A tryptophan on a β-strand was the most distinctive residue of the site, lying among small hydrophobic, polar and charged side chains. The target was an Arm DNA-binding domain-containing protein from Steroidobacter sp., and the binder was a 79-residue helical miniprotein.

Target sequence: MPLTNIQVEKAKPRDKHWKLFDEKGLYLLVSKDGHKWWRLKYRFGGRSDGKPGKAEKVLALGVFPEVSLKRAREKRDEARRLLADHIDPST

Starting binder: QSLEEVVQNLLEAALEKGEIDPAWVRRELERARGRYSEEEILRIVDYYYDKYKERFKKKGNREILQRILQIVFNFFLGQ

Modelled complex:
Amino acid sequence: MPLTNIQVEKAKPRDKHWKLFDEKGLYLLVSKDGHKWWRLKYRFGGRSDGKPGKAEKVLALGVFPEVSLKRAREKRDEARRLLADHIDPST
Amino acid sequence: QSLEEVVQNLLEAALEKGEIDPAWVRRELERARGRYSEEEILRIVDYYYDKYKERFKKKGNREILQRILQIVFNFFLGQ
Repeated sequence: MPLTNIQVEKAKPRDKHWKLFDEKGLYLLVSKDGHKWWRLKYRFGGRSDGKPGKAEKVLALGVFPEVSLKRAREKRDEARRLLADHIDPST
Repeated sequence: QSLEEVVQNLLEAALEKGEIDPAWVRRELERARGRYSEEEILRIVDYYYDKYKERFKKKGNREILQRILQIVFNFFLGQ
């Protein structure tokens, strides 16, 4: 279920960091200090441990409110276009 | 050398220069290479964001602070 701006604005810190999920790998990480970090979880490349399958990676996209929900979604979509072209968006 | 020391030195240099070189940032982060949990990286990034945000804002360089901390995240957690 996609996030709303109100959910992002009203998210409060907890005893441990916690996550609010949008769609297509985008989530907001709410830190114990109350900072709200946009992240994209994605898969790319080989695993560093040598096991089969792609590595799971996380891309930092910025901090709310300086990066709005709308802008974070735009950055996610840009990264996903690079992934579709087999380009790691973290490079 | 601790990750905290490396990150602080990066941020002080960035305040001085008013710019960053991502390749140089990554080379400096090699000085603190090690295994860190997501929680450890988040704690460091949270702390230095809070500590430096007003100084970077005052210089008109907020994006530089965010970019350095994004590189820190991606360097250690983007395996």

The binder's third helix lay across this tryptophan, W37, and the target's H35, while its fourth followed the strand bearing target A60. Each step was compared with the template, the best design up to that point. All structures and changes in binding described here were computed, and none was measured.

## Step 1: E38→I

Modelling placed E38→I level with the template. In helix 3, the glutamate had formed a salt bridge with target R39, whereas isoleucine rested against target H17. Either the bridge contributed little or the new contact offset its loss. The template was kept.

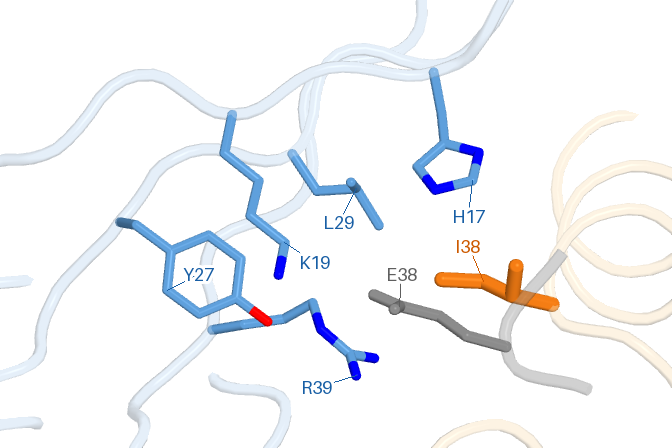
E38→I near target H17 and R39, with the old side chain in gray, the new one in orange and target residues in blue. The close-ups each come from a single predicted structure, whose polar contacts are dashed; only those that persist from model to model count as bonds in the text.

## Step 2: G78→N

When G78→N was made, predicted binding went up. Glycine, at the end of helix 4, had hydrogen-bonded to target K57 through its backbone. Asparagine lay against that lysine instead, and its side chain plausibly added contact surface where glycine offered none. This variant became the template.

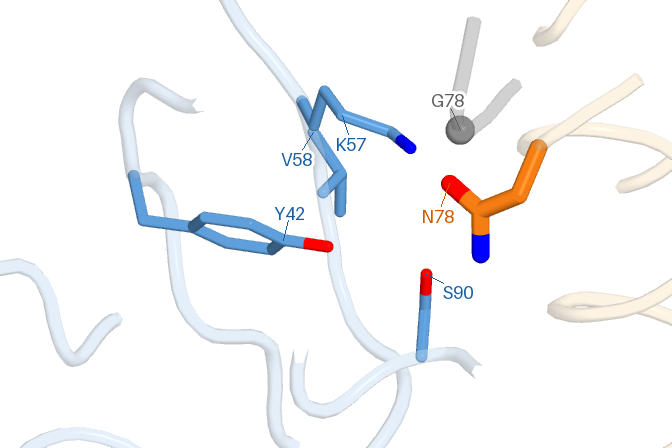
G78→N with target K57, V58 and S90.

## Step 3: E38→S + E39→R + R62→E

The E38→S + E39→R + R62→E variant lost predicted affinity and was discarded. Serine gave up the bridge to target R39, and position 39 still only grazed target H17. In helix 4, glutamate replaced arginine against target E66. That meeting of negative charges was a plausible cost, though it was not tested alone.

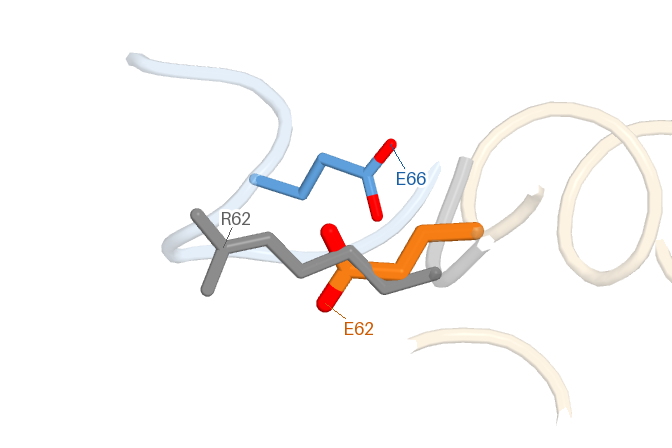
R62→E beside target E66.

## Step 4: E63→Q

With E63→Q introduced, computed affinity held steady. The helix 4 glutamate had scarcely reached target E66, whereas the neutral amide hydrogen-bonded to it. Binder R62 meanwhile lost contact with E66, perhaps cancelling any benefit. The substitution was not adopted.

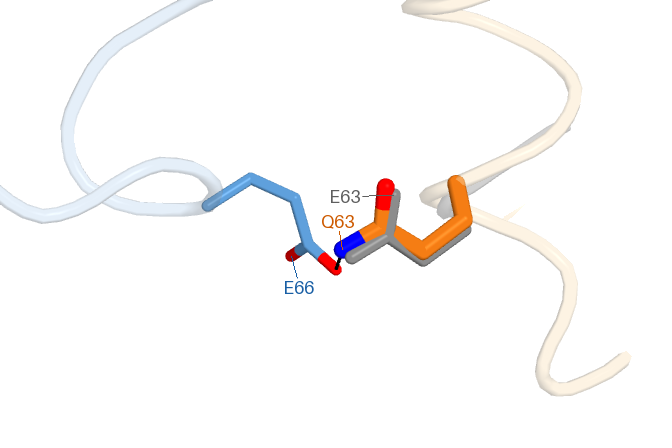
E63→Q beside target E66.

## Step 5: V45→A

Swapped into the template, V45→A did not appreciably alter predicted binding. Both side chains touched target W37 from helix 3, suggesting that a methyl group sufficed there. The template stayed as it was.

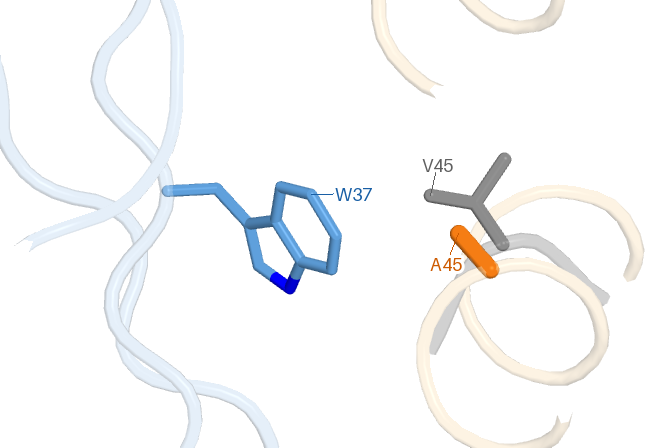
V45→A beside target W37.

## Step 6: D46→S + E54→A + F73→M

For D46→S + E54→A + F73→M, modelled binding improved, and all three were carried forward. The helix 3 aspartate had hydrogen-bonded to target S31, H35 and W37, but sat near the negative target D33. Serine lost those bonds and the charge while still touching H35. In helix 4, flexible methionine met target W37 and A60, where phenylalanine had met R39 and A60. Position 54 made no lasting contact in either form. The gain could not be apportioned from this step.

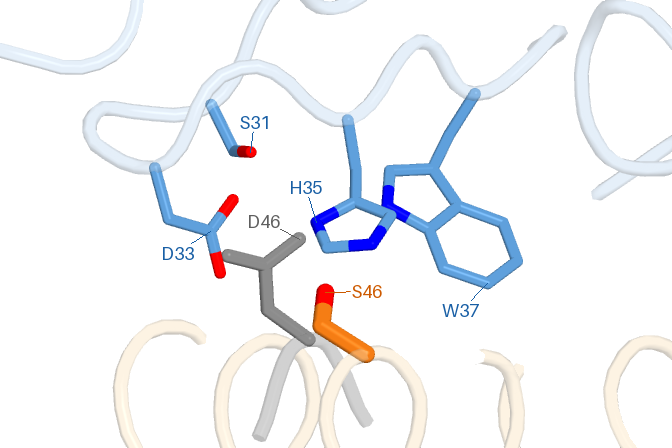
D46→S among target S31, D33, H35 and W37.

## Step 7: Q70→E

The calculations ranked Q70→E above the template, which it replaced. The helix 4 glutamine had hydrogen-bonded to target K75 and the backbone of A60. Glutamate gave up the A60 contact, stayed against target L61 and formed a salt bridge with K75. Pairing opposite charges probably accounted for the gain.

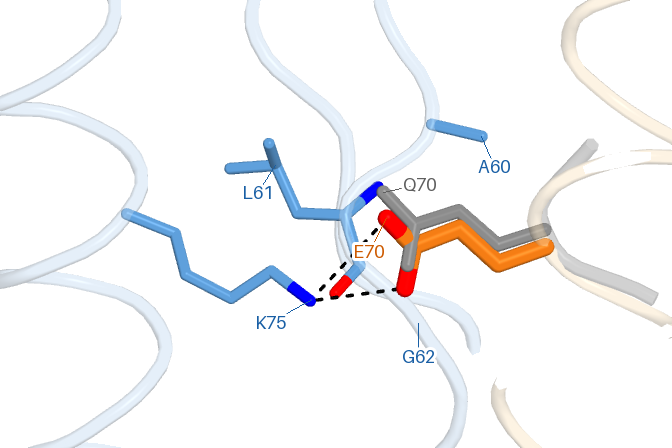
Q70→E with target A60, L61 and K75.

## Step 8: V45→M + E70→M + N78→F

Making V45→M + E70→M + N78→F left expected binding about the same. Binder M45 still touched target W37. M70 exchanged the K75 bridge for contact with target W37, A60, L61 and G62, while F78 shifted from target K57 to R39, V58 and A60. Broader hydrophobic contact may have compensated for the lost bridge. None was retained.

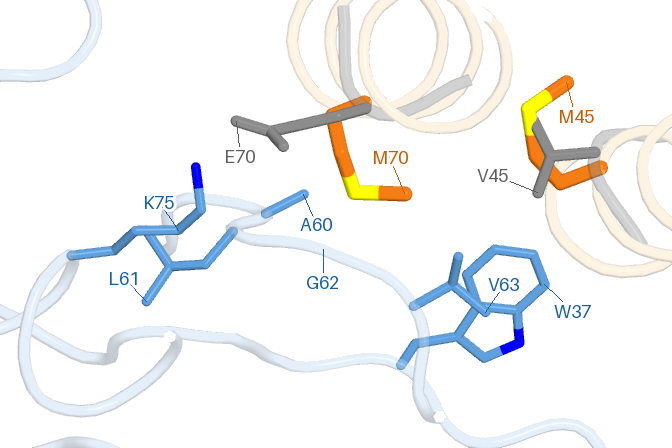
E70→M and V45→M with target W37, A60, L61 and K75.

## Step 9: L42→V + V45→F + N74→M

The L42→V + V45→F + N74→M variant suffered a large loss of predicted affinity and was dropped. In helix 3, the shorter V42 kept target L29 and W37 but no longer reached H17, and F45 set a bulky ring against W37. In helix 4, methionine touched target L59 but could not reproduce asparagine's hydrogen bond to the A60 backbone. Binder Y49 also lost hold of target E66. Crowding, the missing bonds or both may have been responsible.

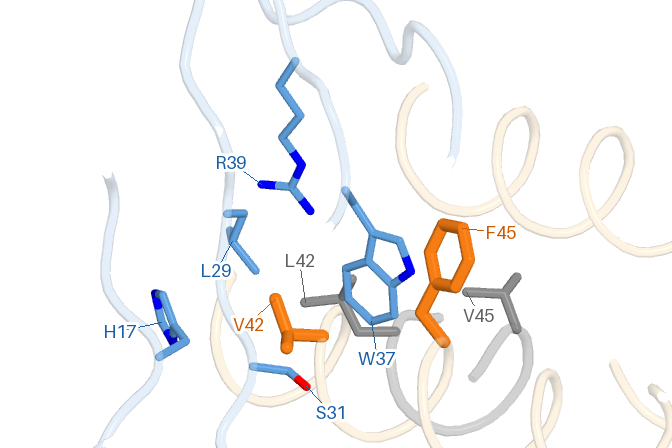
L42→V and V45→F with target H17, L29 and W37.

## Step 10: R62→Y + M73→Q + L77→M

With R62→Y + M73→Q + L77→M introduced, modelled affinity fell sharply, and the template was kept. Tyrosine touched target E66 without arginine's salt bridge. Polar Q73 retained target A60 but left W37, while M77 added target V58 to leucine's contact with R39. The lost charge pair and the reduced cover over the tryptophan were both plausible causes.

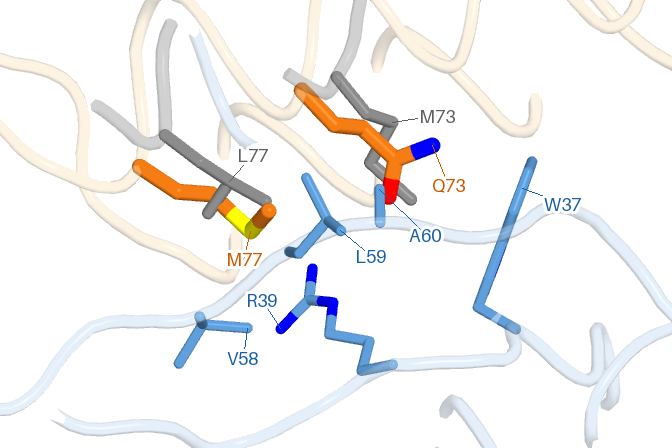
L77→M and M73→Q with target W37, R39, V58 and A60.

## Step 11: E63→Q

Placed in the current template, E63→Q again left computed binding essentially unchanged and was not retained. Glutamate had made no persistent contact, and glutamine hydrogen-bonded to the backbone of target E66. Such a peripheral bond may have been worth little more than one to water.

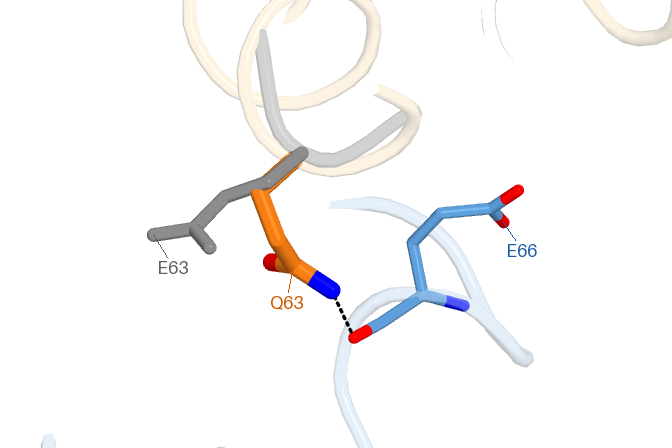
E63→Q next to target E66.

## Step 12: E70→D + M73→I + N74→L

For E70→D + M73→I + N74→L, predicted binding worsened greatly, and the variant was rejected. No reliable placement on the target emerged, so new contacts could not be read. In principle, shorter aspartate could strain the bridge to target K75, branched isoleucine could fit poorly against target W37, and leucine's side chain could not bond to the A60 backbone.

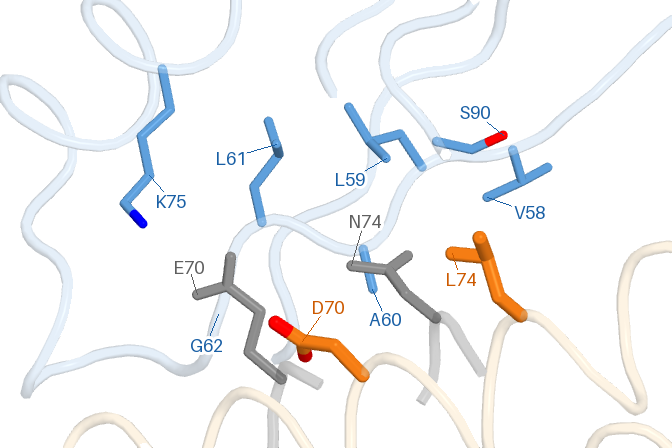
E70→D and N74→L with target A60, L61 and K75.

## Step 13: S46→D

Modelling put S46→D below the template, so serine stayed. Aspartate restored the hydrogen bonds to target S31, H35 and W37, but also returned a negative charge to the vicinity of target D33. Repulsion, or the cost of stripping water from a carboxylate, apparently outweighed those bonds. This reversal suggested that serine had contributed to the gain in step 6.

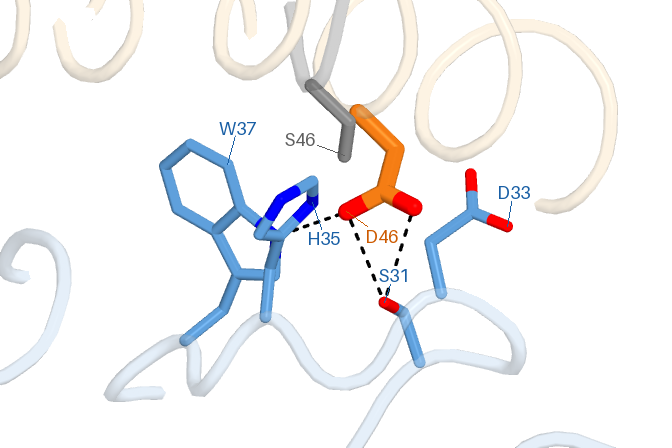
S46→D among target S31, D33, H35 and W37.

## Step 14: E38→D + S46→N + Q66→A

When E38→D + S46→N + Q66→A was made, expected binding stayed put, as did the template. Binder D38 preserved the bridge to target R39. In helix 4, alanine still touched target E66 but lost glutamine's contacts with V63 and V67. Binder N46 hydrogen-bonded to target S31, D33 and W37. Its apparent tolerance was consistent with charge, more than size, having been aspartate's drawback.

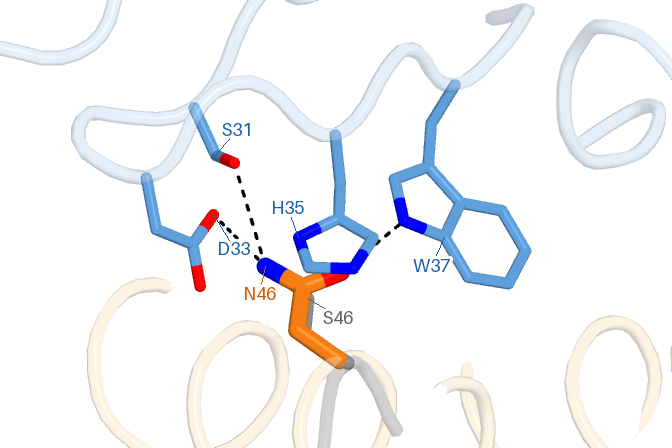
S46→N among target S31, D33, H35 and W37.

## Step 15: E39→H + Y49→L + L77→K

The E39→H + Y49→L + L77→K variant lost a great deal of predicted affinity and was set aside. Its position on the target was too uncertain to assign contacts. Binder E39 had engaged target H17 and K32, and Y49 had spanned target H35, V63 and E66, hydrogen-bonding to the last. Leucine lacked that reach and hydroxyl, while lysine put a positive charge where L77 had touched target R39. Any of these could have mattered.

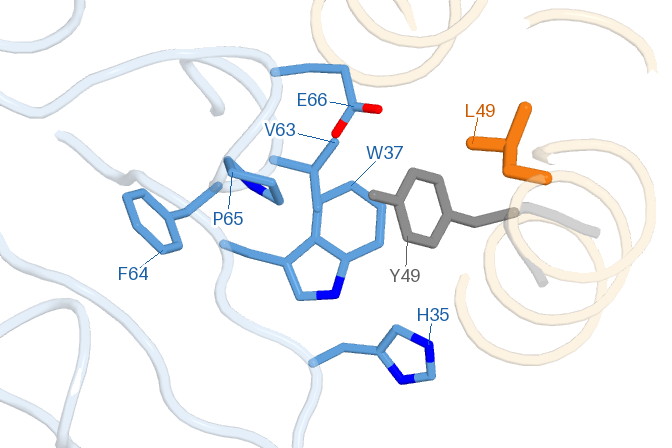
Y49→L, laid onto the earlier design's pose, with target H35, V63 and E66.

## Step 16: V45→A + E63→Q + Q66→A

With V45→A + E63→Q + Q66→A introduced, computed affinity rose, giving a new template. Binder A45 remained against target W37, and Q63 bonded to the backbone of target E66. Binder A66 kept touching E66 but released target V63 and V67, while S46 gained a hydrogen bond to W37. Each substitution had appeared earlier without benefit. Smaller side chains may together have let the helices settle better, but the contacts did not establish this.

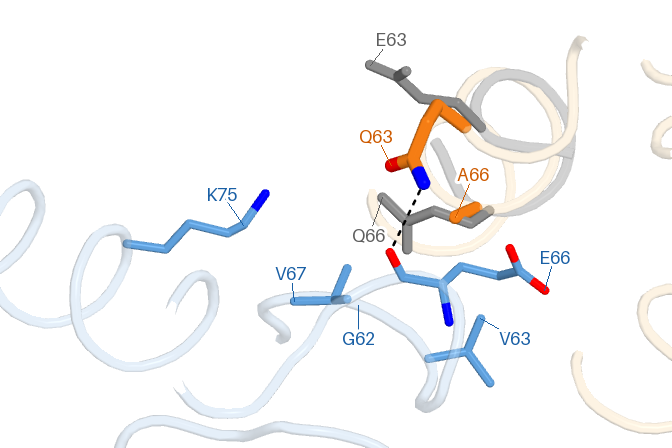
Q66→A and E63→Q with target V63, E66 and V67.

## Step 17: S46→P

Swapped into the template, S46→P severely impaired predicted binding and was not kept. Proline touched target H35 and W37 but lacked serine's hydrogen bond to the tryptophan, and binder L42 also lost contact with W37. Having no backbone amide hydrogen, proline probably distorted helix 3.

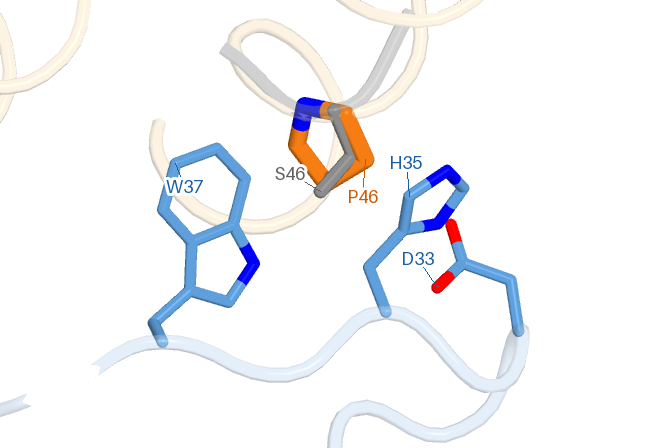
S46→P with target D33, H35 and W37.

## Step 18: E5→A + A14→V + E38→D

For E5→A + A14→V + E38→D, modelled binding held, and the template was retained. Positions 5 and 14, in helix 1, made no stable target contact before or after. The shorter D38 still paired with target R39, suggesting that either acid could serve.

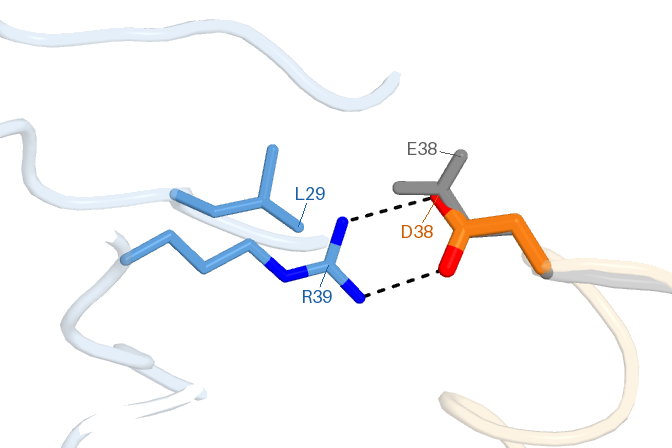
E38→D with target L29 and R39.

## The resulting design

The best design was that of step 16, which carried V45→A + D46→S + E54→A + E63→Q + Q66→A + Q70→E + F73→M + G78→N. It was predicted to bind far better than the starting binder, and its interface was modelled with confidence.

Final binder: QSLEEVVQNLLEAALEKGEIDPAWVRRELERARGRYSEEEILRIASYYYDKYKARFKKKGNRQILARILEIVMNFFLNQ

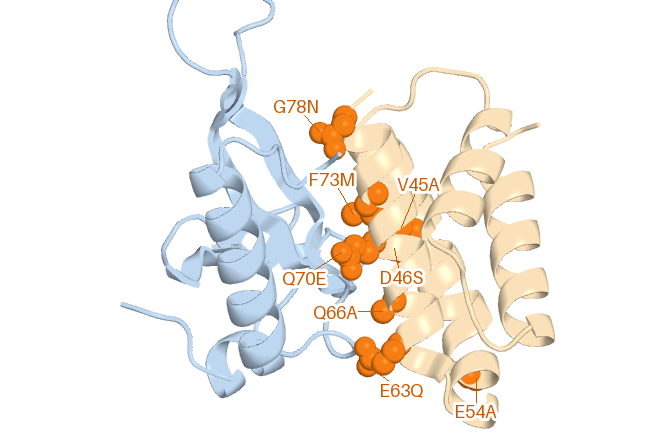
The final complex, with the target in pale blue, the binder in pale orange and side chains differing from the start as orange spheres.

The predictions favored nonpolar cover for target W37, supplied by binder L42, A45, L69 and M73, with a small, uncharged polar residue at position 46. Around this core, binder Y49 spanned target H35, V63 and E66, and N74 bonded to the A60 backbone. Complementary charges lined the edges, with binder E70 facing target K75 and R62 facing target E66. Asparagine was preferred to glycine at binder position 78, where it finally bonded to target S90, whereas position 38 was permissive.

The clearest things to avoid were aspartate and proline at binder position 46. Variants replacing L42, Y49, R62, M73 or N74, or placing phenylalanine at 45, were also predicted to bind worse. Those substitutions came only in combinations, however, so their individual costs remained uncertain.